# Nanobody mutations at the sheet surface of a DRBM domain

A surface that mixes charged and greasy side chains poses a double problem: a binder must cover the nonpolar patches without stranding the charges beside them. The β-strands of this DRBM domain-containing protein, from the Patescibacteria group, offer such a surface to a nanobody (VHH). All structures and outcomes below were computed, and none was tested by experiment.

Target: MDQKENGYRAAAKFILENVVCELPEIIEKKLYMDPKSRFQERAQEKESITPSYRVMEESGPDHDKKFVVGVYLGEELIAEGKGSSKQEAQKDAALRALENRGW

Starting nanobody: QVQLVESGGGSVQAGGSLRLSCAASGNIRRVAILGWFRQGPGKEREGVASIVRVSGRTYYTDSVKGRFTISQDNAKNTIYLQMNSLKPEDTAMYFCAGIGQPPLSGLEPEDFEYWGRGTQVTVSS

Predicted structure:
């Protein structure tokens, strides 16, 4: 058995595992990076417009509120988002807007 | 500008069904909500159903829940109103309407910007 070959395979495995282990975190950071900031940067870059958010609906009992928030570019509604808070609904709306625009 | 053209109205017996269509054309990206309103003889115009174009979220007035279904075909820029279990009380001129920046809720006629000419629905006993 070539022990030098086993050493190279162990080193290669170590490198791949450490790089691969970091990929999920890097992807999650990008996926969880402030979606409102991401959509704002894309909207300003592509259309020179700052997005605006509006509560479209608020419903449910005080202990289980549900919000629907719309995100606009100018006069155009781009997406709606939902959440148990306005902030969650805005994040959801921004993510859906990125998807709707293919950004 | 946005143009709305209704079709599919007619006469049916009580218990019957009709399907209305509303084709939208022009600058439709400015239309966030499309909906159906109706006005019976001697009555005020009232909201029936609405749909948010980008999300498909719907609203119905209580008197039509379970009987009417609003839907959309965004490829054709068309909304539909499937009306089942029709009653004589549903007799009205039905209008398609649209609004660009919605009020937060409701189907108030005063809030809608674009209107079709209407299509008559008559339900006989």
């Amino acid at each position: 058995m070539d022990q030098k070959e086993n050493g190279y395979r162990a080193a290669a495995k170590f490198i791949l595992e450490n790089v691969v282990c970091e990929l999920p975190e890097i992807i999650e950071k990008k996926l969880y990076m402030d979606p409102k900031s991401r959509f704002q940067e894309r909207a300003q870059e592509k259309e020179s417009i700052t997005p605006s958010y509006r509560v479209m609906e608020e419903s449910g009992p005080d202990h289980d509120k549900k919000f629907v928030v719309g995100v606009y570019l100018g006069e155009e509604l781009i997406a709606e988002g939902k959440g148990s808070s306005k902030q969650e609904a805005q994040k959801d709306a921004a993510l859906r807007a990125l998807e709707n625009r293919g950004w | 500008q946005v143009q709305l053209v209704e079709s599919g109205g007619g006469s049916v017996q009580a218990g019957g069904s009709l399907r209305l269509s509303c084709a939208a054309s022009g600058n439709i990206r400015r239309v966030a909500i499309l909906g159906w309103f109706r006005q019976g003889p001697g009555k005020e115009r009232e909201g029936v159903a609405s749909i948010v174009r980008v999300s498909g979220r719907t609203y119905y007035t209580d008197s039509v829940k379970g009987r009417f279904t609003i839907s959309q075909d965004n490829a054709k820029n068309t909304i539909y109103l499937q009306m089942n279990s029709l009653k004589p009380e549903d007799t009205a001129m039905y209008f398609c309407a649209g609004i660009g920046q919605p009020p937060l809720s409701g189907l108030e006629p005063e809030d809608f910007e674009y209107w079709g000419r209407g299509t008559q629905v008559t339900v006989s006993s």

Residues are numbered sequentially along each chain, not by an antibody scheme. Each candidate carried one nanobody mutation, made on the best design so far and compared with it.

## CDR1 and the acidic pair E75 and E76

The first candidate, I33M, changed a CDR1 residue with no steady target contact. Scoring suggested better binding, and the mutation was carried forward. The methionine made no steady contact either, so the interface did not explain the gain.

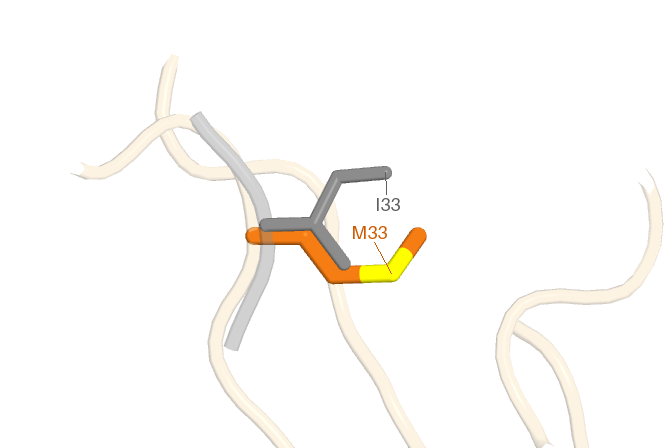
I33M, with no target residue near enough to draw; close-ups show the old side chain in gray, the new in orange and target residues in blue. Only one of the repeated predictions is pictured each time, with dashes for its possible hydrogen bonds; a bond that most other predictions lack is treated as absent in the text.

R29Q replaced an arginine that packed against target E76 and formed a salt bridge with it, while lying near the like charge of target R101. Judged against the best design so far, it gave much poorer predicted binding. No reliable pose emerged. Arginine's reach, packing and charge may all have mattered, and this mutation did not separate them.

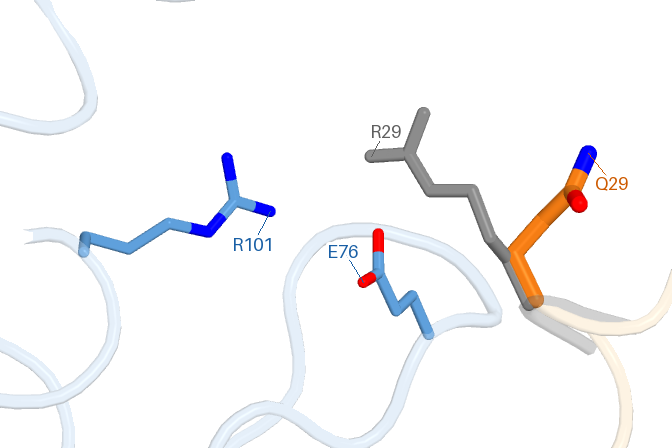
R29Q overlaid on the earlier design's pose, with target E76 and R101.

## CDR2 and the strand from L77 to E80

V52K altered a valine resting against target E80. It seemed to diminish predicted affinity sharply, and the complex could not be modelled with confidence. Although lysine might pair with glutamate, a long, charged side chain probably fitted badly in a spot suited to compact nonpolar packing.

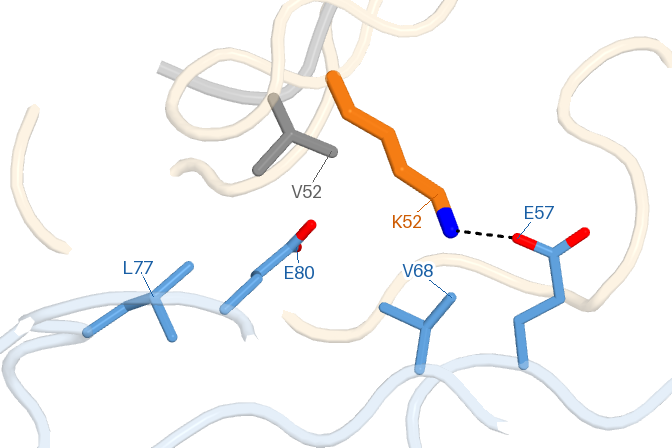
V52K with target E57, V68, L77 and E80.

V54G removed a side chain that lay across target L77, I78 and A79. Scoring pointed to far weaker binding, with no dependable placement of the nanobody. Glycine presumably gave up the hydrophobic contact and may also have loosened the loop.

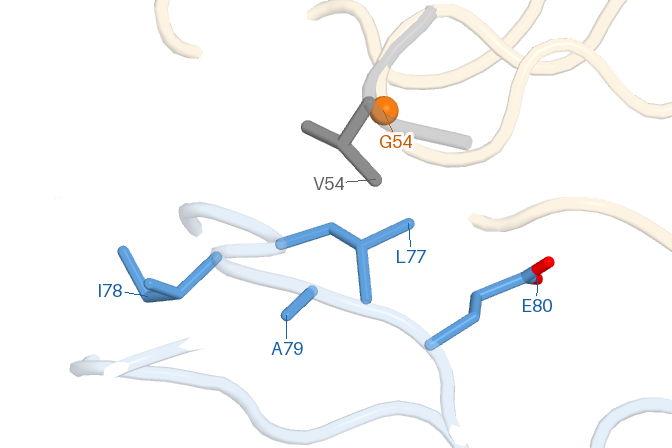
V54G overlaid on the earlier design's pose, with target L77, I78, A79 and E80.

## CDR3 and CDR2 across the sheet

In CDR3, Q101L replaced a glutamine that hydrogen-bonded to target R54 and packed against it. Relative to the I33M design, it conferred improved predicted binding and was retained. The leucine still packed against R54 and also reached target Y72. Covering the aromatic ring and the arginine's aliphatic stem was probably worth more than an exposed hydrogen bond, for which water competes.

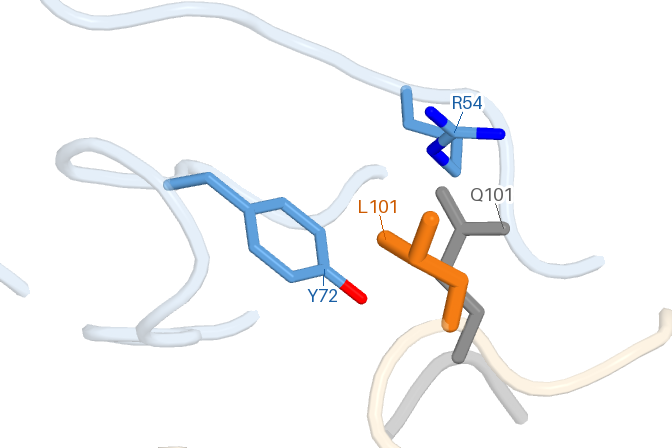
Q101L with target R54 and Y72.

V52I returned to the CDR2 valine beside target E80. It appeared to leave predicted affinity intact and was not adopted. Isoleucine kept the E80 contact, and a hydrogen bond appeared between the backbone of nanobody P102 and target R54. Together with V52K, this suggested room for a slightly larger branched hydrocarbon but not for a long cation.

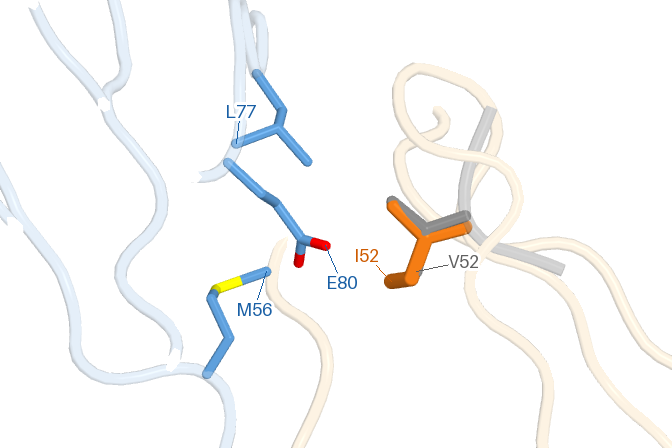
V52I with target M56, L77 and E80.

P102V changed the CDR3 proline that sat against target M56. The calculation suggested much poorer binding and yielded no trustworthy pose. Valine is also small and nonpolar, so the loss may have reflected the shape of the proline ring or its restraint on the backbone.

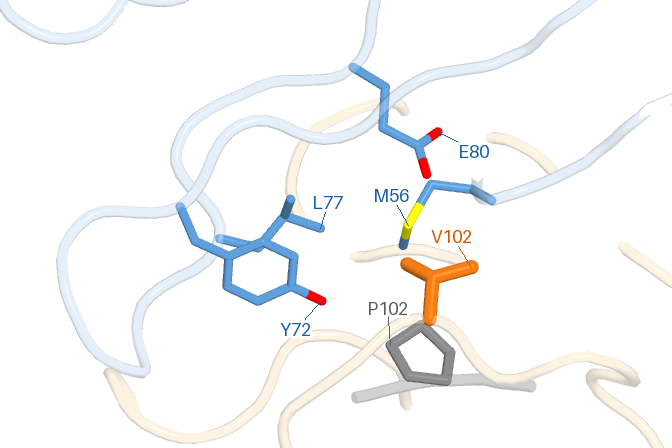
P102V overlaid on the earlier design's pose, with target M56, Y72, L77 and E80.

V54A shortened the nanobody valine covering target L77, I78 and A79. Compared with the best design so far, it greatly diminished predicted binding, and the docking was uncertain. Because alanine failed as glycine had, lost nonpolar bulk was a likelier common cause than loop flexibility.

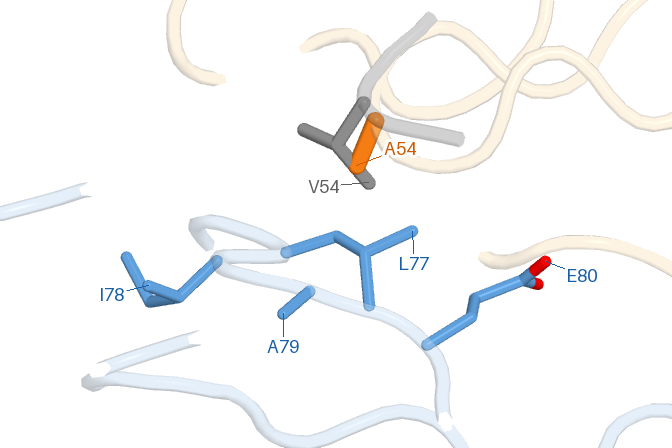
V54A overlaid on the earlier design's pose, with target L77, I78, A79 and E80.

S55R replaced a CDR2 serine that touched target E80 and hydrogen-bonded to it. Modelled affinity seemed to fall steeply, and no convincing pose was found. Arginine was probably too large to reproduce the serine's short-range bond, despite its complementary charge.

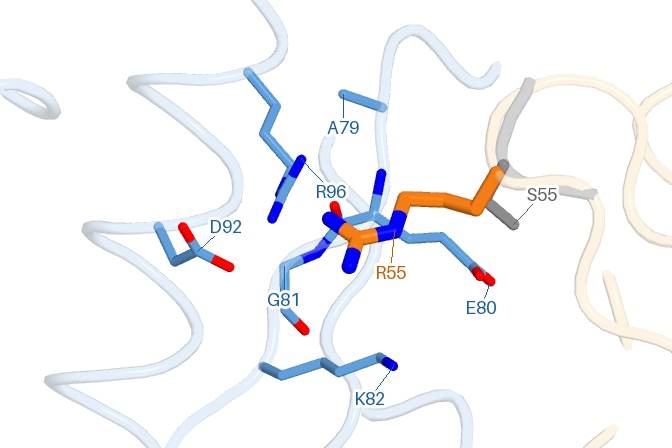
S55R overlaid on the earlier design's pose, with target A79, E80, G81, K82, D92 and R96.

P102I put a larger hydrophobic residue in place of the proline on target M56. Scoring indicated far poorer binding, again without a reliable pose. Extra nonpolar surface did not compensate, which supported a role for the ring's geometry.

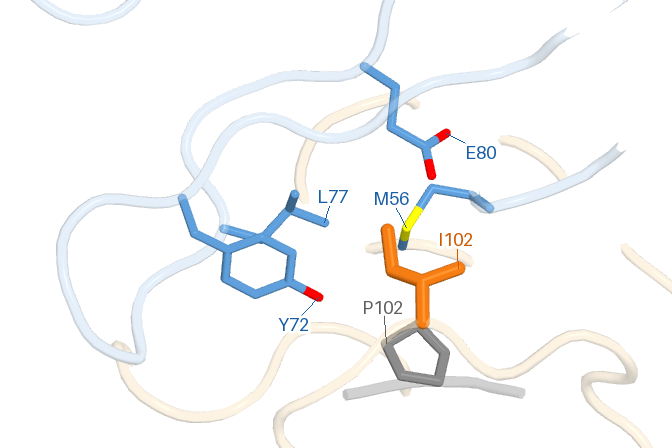
P102I overlaid on the earlier design's pose, with target M56, Y72, L77 and E80.

## The three loops around E75, M56 and E57

R30K exchanged the CDR1 arginine that packed against target E75 and formed a salt bridge with it. Against the best design so far, it conferred essentially no change in predicted binding, and arginine stayed. Lysine preserved both interactions, suggesting that either long cation could serve.

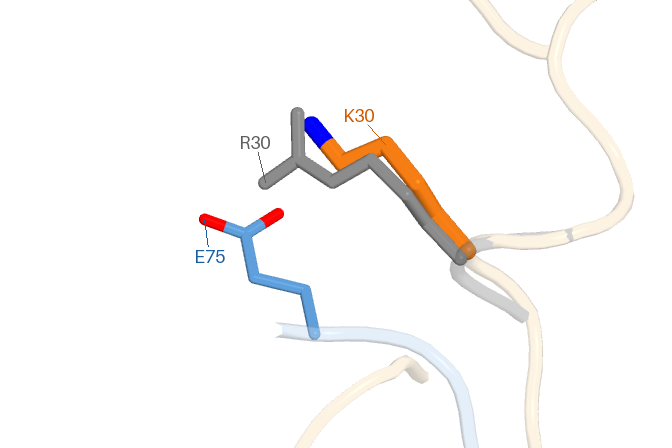
R30K with target E75.

L104P replaced a CDR3 leucine in contact with target M56. It seemed to leave modelled affinity about the same and was set aside. The proline only grazed M56, implying that the leucine's packing was dispensable. Nanobody R29 also lost both its salt bridge to target E76 and its proximity to target R101. Those changes may have offset each other, but they cautioned against blaming the R29Q result on the salt bridge alone.

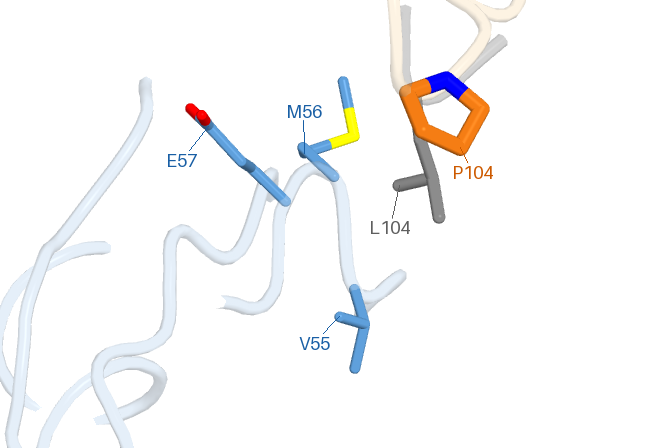
L104P with target V55, M56 and E57.

D111A removed a CDR3 carboxylate that had no steady target contact. Scoring suggested better binding, and the mutation joined I33M and Q101L. The alanine likewise stayed clear of the target, while the backbone of nanobody P102 gained a hydrogen bond to target R54. That bond had also appeared with V52I without benefit, so it was an incomplete explanation. A change in loop conformation, or less negative charge facing an acidic site, might have contributed.

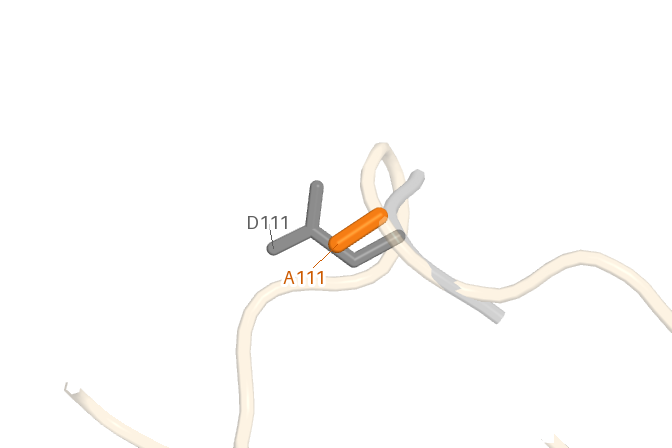
D111A, with no target residue near enough to draw.

T58I changed a CDR2 threonine lacking steady target contacts. Judged against the design containing D111A, it made no appreciable difference to predicted binding and was not kept. Isoleucine also failed to engage the target, so its added hydrophobicity presumably went unused.

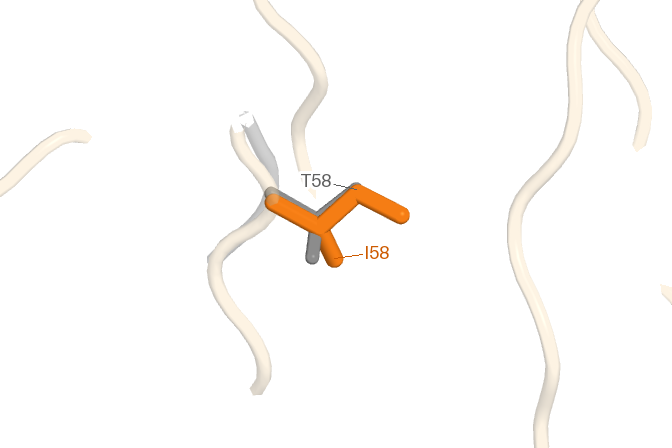
T58I, with no target residue near enough to draw.

Y59E replaced a CDR2 tyrosine hydrogen-bonded to target E57. It appeared to leave predicted affinity unchanged, and tyrosine was retained. The glutamate made no steady contact, but the backbone of nanobody L101 gained a hydrogen bond to target R54, and nanobody L104 packed against target V55. Either the tyrosine's bond mattered little or these contacts made up for it.

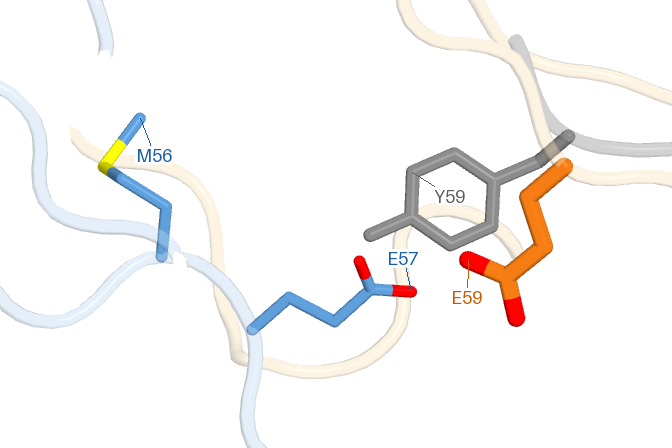
Y59E with target M56 and E57.

P102T replaced the proline that now both packed against target M56 and bonded through its backbone to target R54. Scoring suggested much weaker binding, and the mutation was discarded. The threonine lost both contacts and merely brushed target Y72. Polar and nonpolar replacements had thus fared alike, consistent with proline shaping the loop, although all three were β-branched.

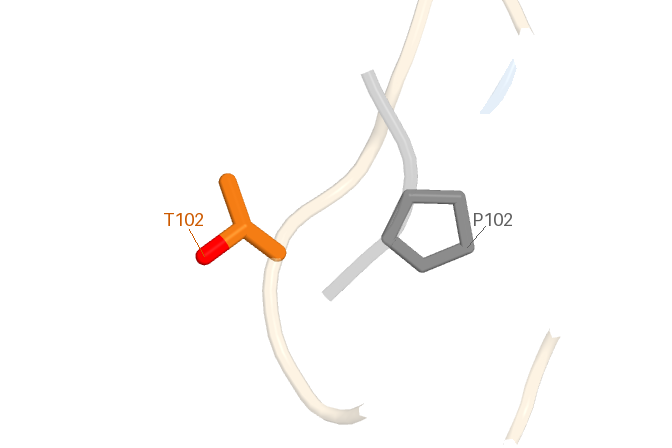
P102T with the previous nanobody overlaid on the new pose and no target residue near enough to draw.

## The assembled interface

The best design overall combined I33M, Q101L and D111A. Its predicted binding was far better than that of the starting nanobody, and its interface was modelled with confidence.

Final nanobody: QVQLVESGGGSVQAGGSLRLSCAASGNIRRVAMLGWFRQGPGKEREGVASIVRVSGRTYYTDSVKGRFTISQDNAKNTIYLQMNSLKPEDTAMYFCAGIGLPPLSGLEPEAFEYWGRGTQVTVSS

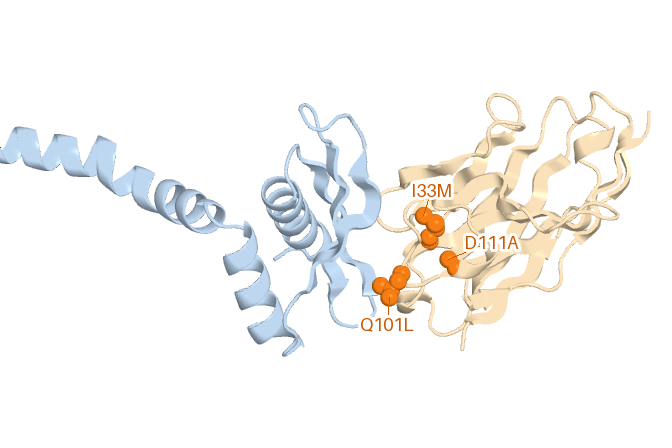
The final complex, with the target in pale blue, the nanobody in pale orange and side chains differing from the start as orange spheres.

The predictions favored nonpolar packing on the strands, accompanied by well-placed polar partners. In CDR2, this meant valine at 54 over target L77 to A79, with valine or isoleucine at 52 and a small hydrogen-bonding serine at 55 against target E80. In CDR3, it meant leucine at 101 against target R54 and Y72, and proline at 102 on target M56. In CDR1, it meant arginine at 29 beside target E76 and either arginine or lysine at 30 for target E75.

Nanobody R57 formed salt bridges with target E57 and E80, A32 packed against target L77, and the G100 backbone bonded to target Y72, but none of these positions was varied. Methionine at 33 and alanine at 111 were favored without steady target contact, while positions 58, 59 and 104 tolerated the one substitution tried at each. The predictions argued against shrinking nanobody V54, exchanging R29 for glutamine, replacing P102 with a β-branched residue, or placing long cations at 52 or 55 simply because target E80 lay nearby.